# Side-chain replacements in a nanobody against an archaeal cyclase

The target is a cyclase from Archaea: MRYLFEKAIDLTHELYNGMPIYPGDPSPSFVSYATLGKNGVNLTKLTLGSHTGTHIDAPRHFILDGIGVDKIPPSKLVGEAYVCDMSGKPIGSGITDLDLQKKLEGKVAEDDIVICYTGCSEHWGDESVSSNYTYLTGNAAEYLFLKKVRAVGIDFLSVEKFRAPNPVAHKTLLRNGIFIIESLSRATKQFVGKRILMICMPIKLQNGDGAPSRIVGVPIRED

The starting nanobody, numbered sequentially along its chain, is: QVQLVETGGGLVQPGGSLRLSCTASGFKFKYYSMHWVRQAPGKGLEWLSSIGNESFYISYADSVKGRFTISRDNAKNTLYLQMNSLQPDDTAVYFCARGYFKDEEPILDYWGQGTQVTVSS

Backbone model:
């Protein structure tokens, strides 16, 4: 088995002023601080939320004494993933344990990353989808724990039903030590039904409840 | 077969210390939260402490906070409870349990046989 790093695909959303955010989250701001013409250097002041764009959730997001994103071992942040096709689900519906069982049977091993490709990434910036996207049910989150996955990813703003009064999917995943990858880009579609190497290094934010991450998928050549 | 075996119980004087161990077999220990629960004579079950998989979080009941310390050694498949400043009220059978979380509540699906701790002069 060989990783084809020269064919790596960027699965990360661009960060920019006015970019899509989870409704109610901090608006990111990227403002010129210095320019070549005035200061001899280009420099930008960045203001963003810990969950802006493509990012990783840490246990601290929902657990008072949970570790921060800065304490997730690097060995957990690089691993093989299976990209599960959930795009057959209607937009706005819940992914169930039965949906996952059907698609994951015989495809995943312990300590794998599971990526749920919902197709919602094709609607990045569509406000109607930002408040009505496909999500994980609590039973789906429990199923993923029973499969002993290390992390779960999704190609839109959240694994959770929009404004759920009880964020059961997050709580189930994070309390069981399964970190969460959110807002993967539409490029994820290229890997549907495949195993890839995921590289998911977040900014090392001290005690962070999450952090933005540059995320890439690396094709695997089977020998 | 899932098995949890507690050891380290015994008789101790008030103010003394004991260290309990729970050795696990038959499952991948590192993926599960582990818990200590006790049952005093004639009383119901009292949750004492939980430690997340790979020690990503630790919690204690108010009754033992500051006196008891939970830890785990995933390489040895062993859970520990260091108990200091023991009082007669700590007399109980102490159980370890395997669990995972659904939402905020642990599901404790397998239990050890328990080990007796008696605090008496």
């Amino acid at each position: 088995m060989r990783y084809l790093f020269e064919k790596a695909i960027d699965l990360t959303h661009e960060l920019y002023n006015g970019m899509p955010i989870y409704p109610g989250d901090p608006s990111p701001s990227f403002v010129s601080y210095a320019t070549l013409g005035k200061n001899g250097v280009n420099l930008t002041k960045l203001t963003l939320g810990s969950h802006t764009g493509t990012h990783i959730d840490a246990p601290r997001h929902f657990i008072l004494d949970g570790i921060g994103v800065d304490k997730i071992p690097p060995s957990k942040l690089v691993g093989e993933a299976y990209v599960c096709d959930m795009s057959g689900k209607p937009i706005g519906s819940g992914i169930t344990d039965l949906d996952l069982q059907k698609k994951l049977e015989g495809k995943v091993a312990e300590d794998d990353i599971v990526i749920c490709y919902t197709g919602c990434s094709e609607h990045w910036g569509d406000e109607s989808v930002s408040s009505n996207y496909t999500y994980l049910t609590g039973n789906a989150a429990e199923y993923l724990f029973l499969k002993k996955v290390r992390a779960v990813g999704i190609d839109f703003l959240s694994v959770e039903k929009f404004r759920a009064p009880n964020p059961v999917a997050h709580k189930t995943l994070l309390r069981n030590g399964i970190f969460i990858i959110e807002s993967l880009s539409r490029a994820t579609k290229q890997f549907v039904g495949k195993r890839i190497l995921m590289i998911c290094m977040p900014i090392k934010l001290q005690n962070g409840d999450g952090a933005p991450s540059r995320i890439v998928g690396v094709p695997i050549r089977e020998d | 077969q899932v098995q949890l075996v507690e050891t380290g119980g015994g008789l101790v004087q008030p103010g003394g210390s004991l260290r309990l161990s729970c050795t696990a077999s038959g499952f991948k220990f590192k993926y599960y939260s582990m818990h200590w629960v006790r049952q005093a004579p004639g009383k119901g079950l009292e949750w004492l402490s939980s430690i997340g998989n790979e020690s990503f979080y630790i919690s204690y009941a108010d009754s033992v906070k500051g006196r008891f310390t939970i830890s785990r050694d995933n390489a040895k498949n062993t859970l520990y409870l260091q108990m200091n400043s023991l009082q007669p009220d700590d007399t109980a059978v102490y159980f370890c349990a395997r669990g995972y979380f659904k939402d905020e509540e642990p599901i404790l699906d397998y239990w050890g046989q328990g080990t007796q701790v008696t605090v008496s002069s």

All structures and binding outcomes here come from computational prediction, not from measurement.

## Design 1: F56S/Y100F

If F56S/Y100F is introduced into the binder, predicted binding weakens greatly. In the starting design, our template, F56 in CDR2 lies against target I67 and G177. Y100 in CDR3 rests on target E142 and F145 and hydrogen-bonds to E142. The replacements remove a ring and a hydroxyl, respectively, and no reliable complex emerges. Either loss could be responsible, and neither replacement is kept.

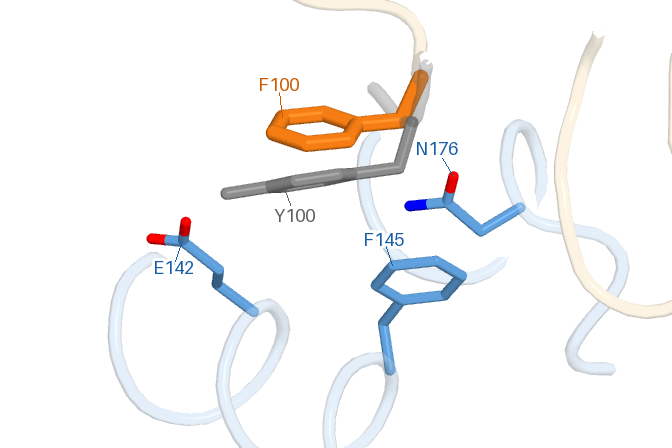
Y100F is overlaid on the template's pose, with the old side chain gray, the new one orange and target E142, F145 and N176 blue. Throughout, dashed lines are the polar contacts of just the one model drawn; the text counts only contacts that most of the models share.

## Design 2: Y100N

Compared with the template, Y100N produces much looser predicted binding. The nanobody can no longer be placed with confidence. Asparagine can form hydrogen bonds, but it is probably too short to reach target E142 while covering F145 as tyrosine does.

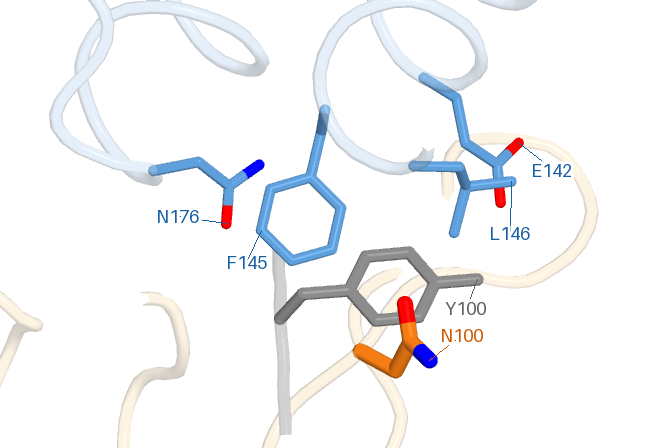
Y100N is overlaid on the template's pose beside target E142, F145, L146 and N176.

## Design 3: F56Y/F101L

The modelled interface after F56Y/F101L is far less stable. In the template, F101 in CDR3 leans on target R175, and its backbone hydrogen-bonds to N176. Leucine gives up that flat aromatic face, while tyrosine adds a hydroxyl to the ring beside target I67. With no dependable structure and both changes made together, their effects cannot be separated.

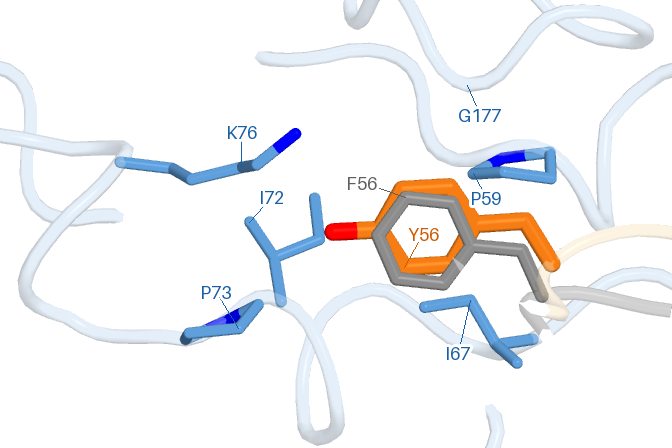
F56Y is shown with target P59, I67, K76 and G177.

## Design 4: Y32F/Y57D

The binder is altered by Y32F/Y57D, and its predicted grip stays about the same. F32 in CDR1 still touches target F145 and K148 but loses the hydrogen bond to K148. D57 in CDR2 remains against target I63, trading tyrosine's packing and hydrogen bond at R175 for a salt bridge.

Elsewhere, binder Y100 gains contact with target L146 and binder D103 with R175, while binder N53 and F56 lose some contacts. Gains and losses may cancel, and the template is retained.

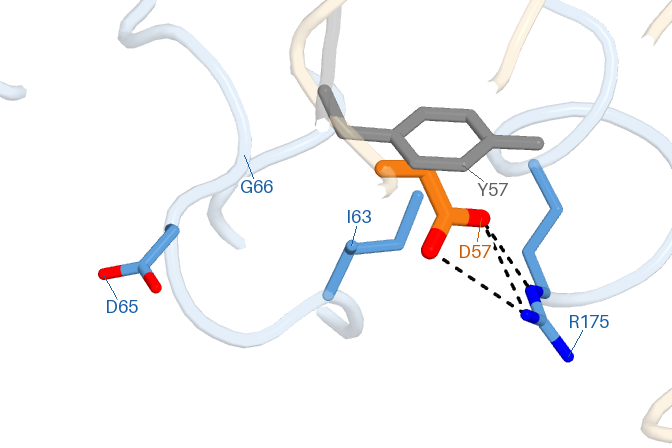
Y57D is shown with target I63, D65, G66 and R175.

## Design 5: Y31R

Consider Y31R, which is predicted to hurt binding severely. Y31 in CDR1 sits against target E110 and K148. Although arginine could in principle pair with the glutamate, no convincing complex results. Losing the ring and bringing positive charge near K148 are both plausible causes.

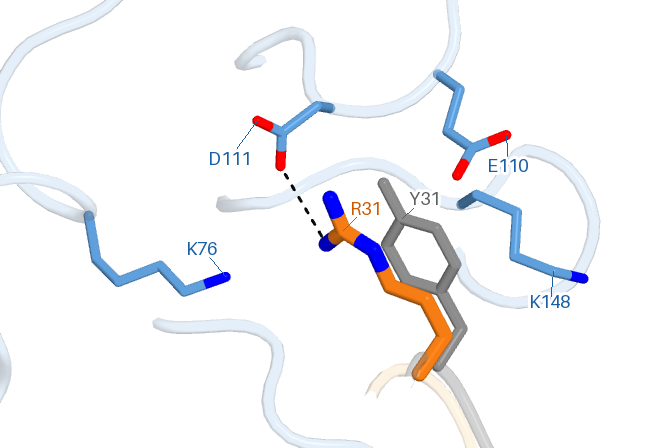
Y31R appears among target K76, E110, D111 and K148.

## Design 6: F56Y/E104D

F56Y/E104D leaves the nanobody a stronger predicted binder. Y56 stays against target I67 and G177, although a backbone hydrogen bond to I67 disappears. In CDR3, the shorter D104 preserves glutamate's packing and salt bridge with target K171 and also pairs with R175.

That added charge pairing is a likely explanation, though neither replacement is tested alone. Tolerance of Y56 here also casts suspicion on F101L in design 3. This design becomes the template.

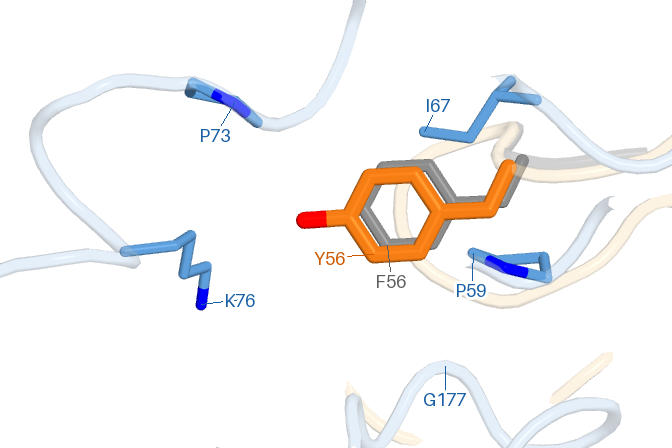
F56Y appears beside target P59, I67, P73, K76 and G177.

## Design 7: Y31L/D103G

If Y31L/D103G is introduced, binding is expected to stay about the same. L31 rests on target K148, as tyrosine does. In CDR3, glycine gives up aspartate's contacts with target N166, V168 and K171, but keeps a backbone hydrogen bond to T172 and adds another to R175. Binder K102 also settles against target N139. With no net advantage, the template stands.

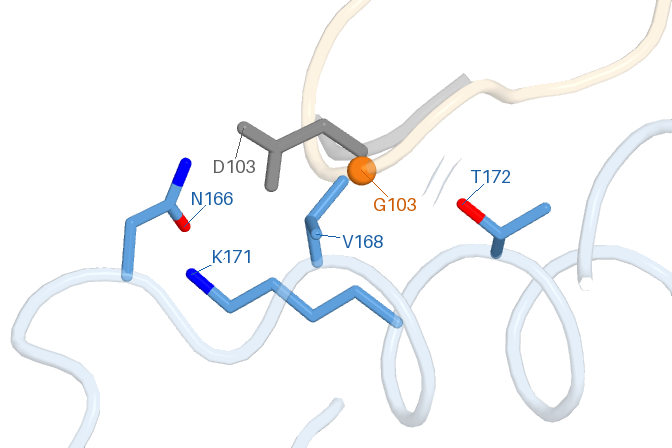
D103G is shown with target N166, V168, K171 and T172.

## Design 8: D103G

D103G alone, compared with the template, produces tighter predicted binding. Again the side-chain contacts vanish, including the salt bridge to target K171, and the backbone bonds to T172 and R175. Glycine's small size and flexibility probably let the loop fit this target helix better.

The comparison with design 7 implies that Y31L carries a cost, which its contacts do not explain. D103G joins the template, and Y31 stays.

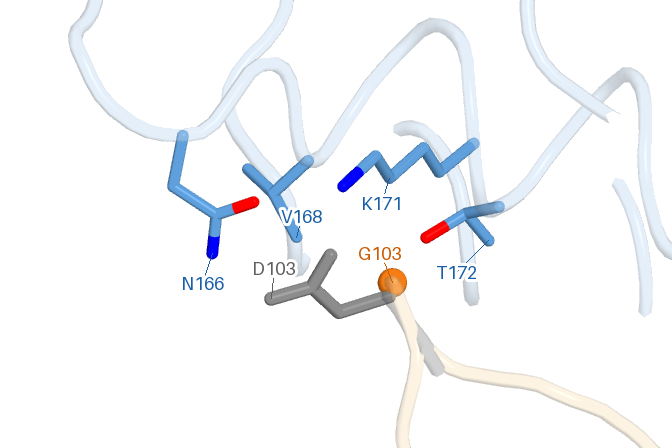
D103G is seen next to target N166, V168, K171 and T172.

## Design 9: Y56L/G103Y

After Y56L/G103Y, the computed interface is much less stable, and the binding geometry becomes uncertain. The template's Y56 touches target P59, I67 and G177 and hydrogen-bonds to the G177 backbone, a bond leucine's side chain cannot make. A bulky tyrosine at binder position 103 may also crowd target T172 and R175. Either change could account for the decline.

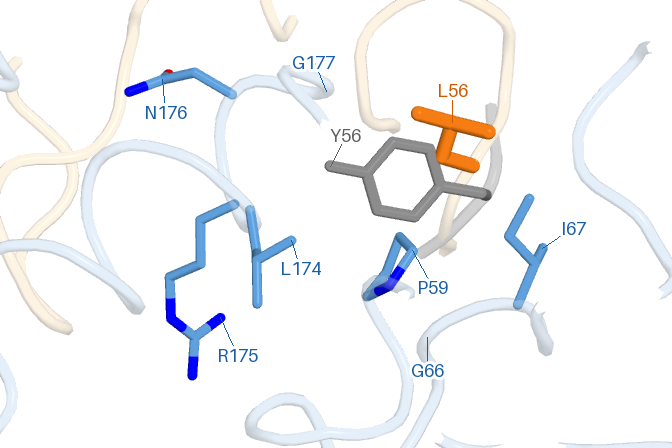
Y56L is shown among target P59, G66, I67, L174 and G177.

## Design 10: G52N/Y100R

The binder is altered by G52N/Y100R, and its modelled grip tightens. G52 in CDR2 has no consistent target contact, whereas N52 hydrogen-bonds to the backbone of target R175. R100 preserves tyrosine's packing against target E142, F145 and L146 and exchanges the hydrogen bond to E142 for a salt bridge. Unlike asparagine in design 2, arginine appears long enough to do both jobs.

Binder Y56 and Y57 gain contact with target I63, and Y56 with G66, while binder N53 and Y57 lose hydrogen bonds to the target backbone. The benefit cannot be assigned to either replacement alone, and both enter the template.

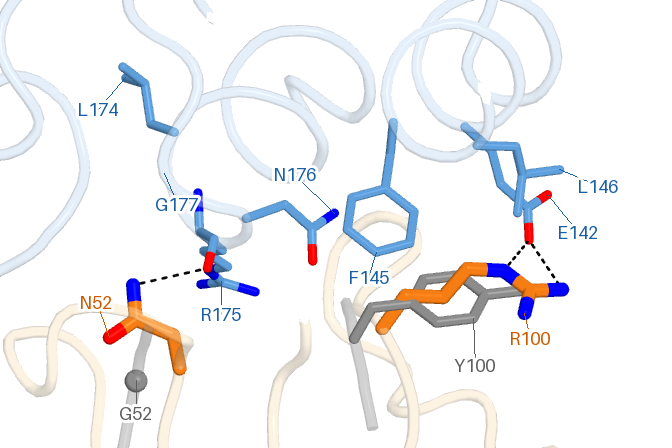
G52N and Y100R are shown with target E142, F145, L146 and R175.

## Design 11: E54W/Y56L

Now take E54W/Y56L, which greatly harms predicted binding. In the template's CDR2, E54 forms a salt bridge with target K76, and Y56 hydrogen-bonds to the backbones of target L174 and G177. Tryptophan lacks the charge and leucine the hydroxyl. Both losses could matter, but the model offers no trustworthy arrangement to inspect.

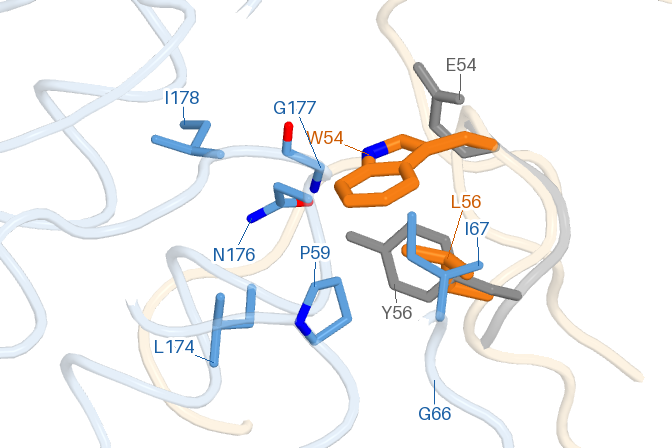
E54W and Y56L are laid onto the template's pose near target P59, I67, L174 and G177.

## Design 12: Y56H/R100V

Y56H/R100V leaves a far weaker predicted binder, with no well-defined position on the target. Histidine may fall short of the target backbone groups that Y56 reaches. Valine cannot form R100's salt bridge to target E142 and probably covers less of F145 and L146. Their separate contributions are unknown.

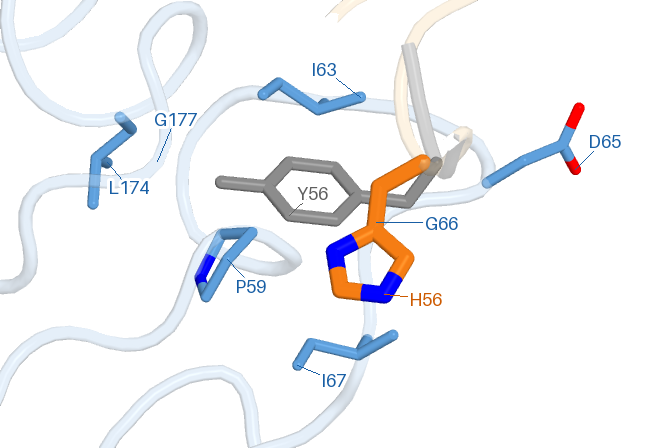
Y56H is laid onto the template's pose near target P59, I63, G66, L174 and G177.

## Design 13: K102E

If K102E is introduced, binding is predicted to weaken sharply. K102 in CDR3 hydrogen-bonds to target N139 and forms a salt bridge with E142. Reversing the charge would set one carboxylate against another, and that repulsion probably explains why no credible complex is found.

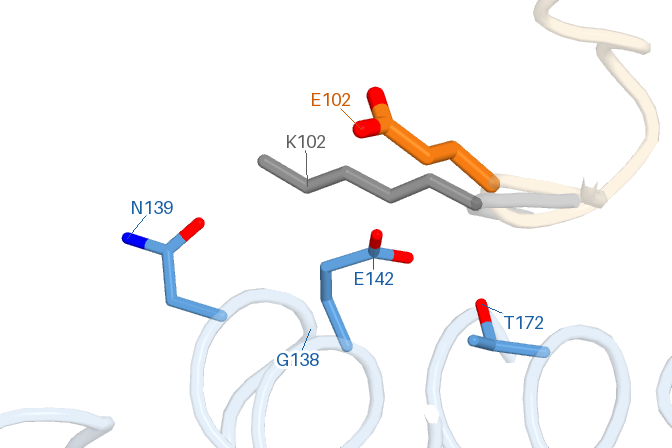
K102E is shown with target G138, N139, E142 and T172.

## Design 14: Y31N/G99I

Relative to the template, Y31N/G99I gives much looser computed binding and no reliable placement. Asparagine removes the ring that rests on target K148. G99 in CDR3 only grazes target F145, but a branched isoleucine could crowd the loop or change its shape. Earlier results at position 31 make Y31N suspect without clearing G99I.

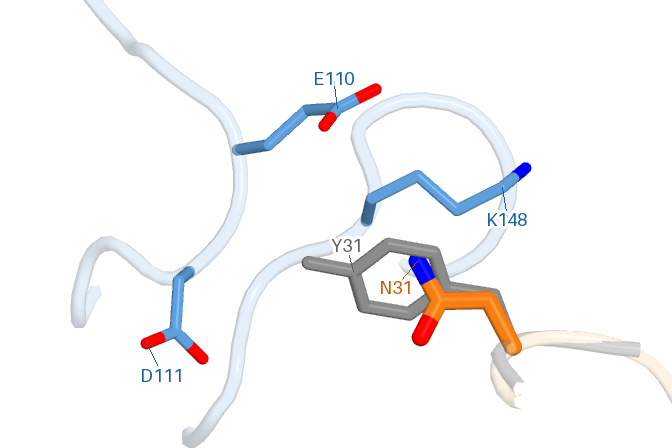
Y31N is superimposed on the template's pose beside target E110, D111 and K148.

## Design 15: N53Q

The interface after N53Q is predicted to be far less stable, and its geometry is unresolved. N53 in CDR2 makes only glancing contact with target N176 and G177, so its contacts do not explain so large an effect. The loop may lack room for an extra methylene group.

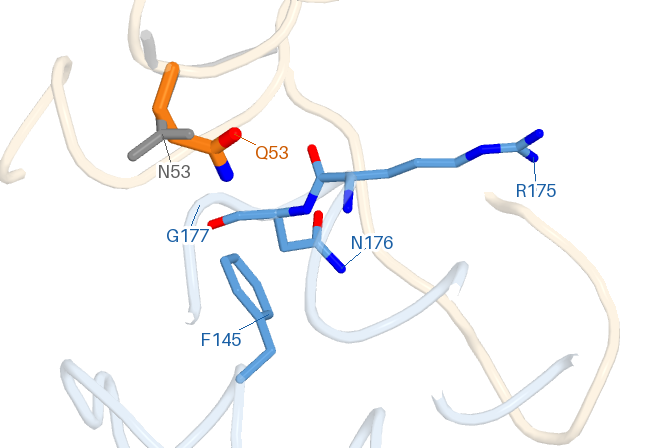
N53Q is superimposed on the template's pose beside target F145, R175, N176 and G177.

## Design 16: Y56R/Y57F

The binder is altered by Y56R/Y57F, and its predicted grip loosens drastically. Both template tyrosines touch target I63, and Y57 also lies along R175 and hydrogen-bonds to it. Arginine brings charge to a largely nonpolar patch, while phenylalanine lacks Y57's hydroxyl. Either could explain the absence of a convincing complex.

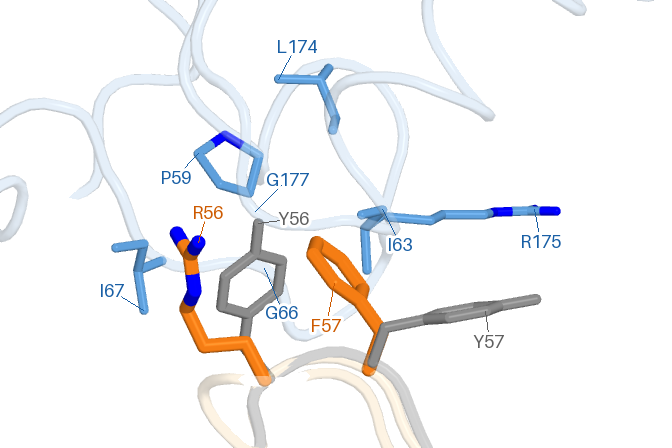
Y56R and Y57F are overlaid on the template's pose with target P59, I63, I67, R175 and G177.

## Design 17: K102R

Consider K102R, which helps predicted binding. Arginine keeps lysine's salt bridge to target E142 and hydrogen bond to N139. It also contacts target G138 and hydrogen-bonds to its backbone, though it no longer packs against N139. Together with design 13, this suggests that the site favors positive charge, and that the broad guanidinium group reaches acceptors that lysine misses. K102R is carried forward.

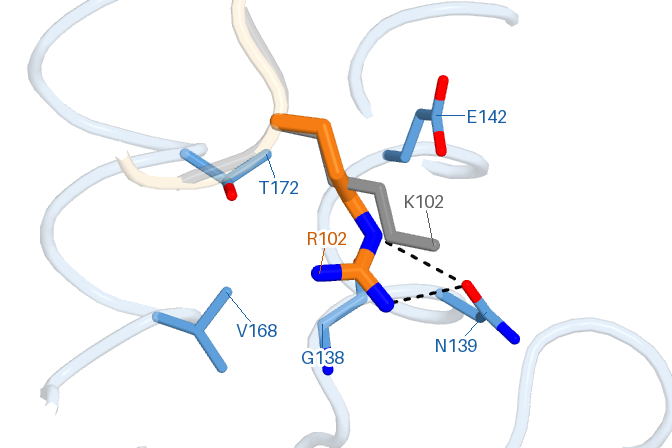
K102R is shown with target G138, N139, E142, V168 and T172.

## What the target asks of a binder

Design 17 is the best overall, with far better predicted binding than the start. It carries G52N/F56Y/Y100R/K102R/D103G/E104D.

Its sequence is: QVQLVETGGGLVQPGGSLRLSCTASGFKFKYYSMHWVRQAPGKGLEWLSSINNESYYISYADSVKGRFTISRDNAKNTLYLQMNSLQPDDTAVYFCARGRFRGDEPILDYWGQGTQVTVSS

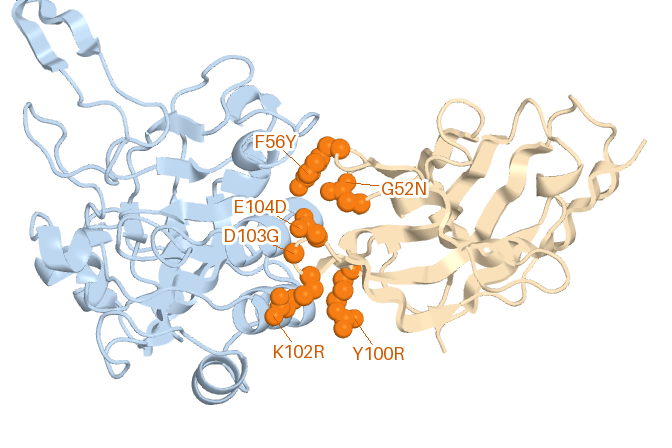
The whole final complex shows the target in pale blue and the binder in pale orange, with side chains that differ from the start as orange spheres.

The predictions favor a CDR3 whose charges complement the target's helices. Long, positive side chains at binder positions 100 and 102 pair with target E142, with R100 also covering F145 and L146. A short acid at 104 pairs with target K171 and R175. Between them, the binder's F101 ring rests on R175, and glycine at 103 bonds through its backbone.

In CDR2, the models prefer tyrosines at 56 and 57, which cover the patch around target I63 while supplying hydrogen bonds. Binder N52 engages the target backbone, E54 pairs with target K76, and N53 is best left alone. In CDR1, K28 pairs with target E110, and aromatic rings at 31 and 32 lie against target K148.

The predictions argue against an acid at binder position 102, a short side chain at 100, arginine at 31 and glutamine at 53. Shrinking 56, removing the ring at 101 or the charge at 54, and adding bulk at 99 or 103 also look risky, although that evidence comes only from paired replacements.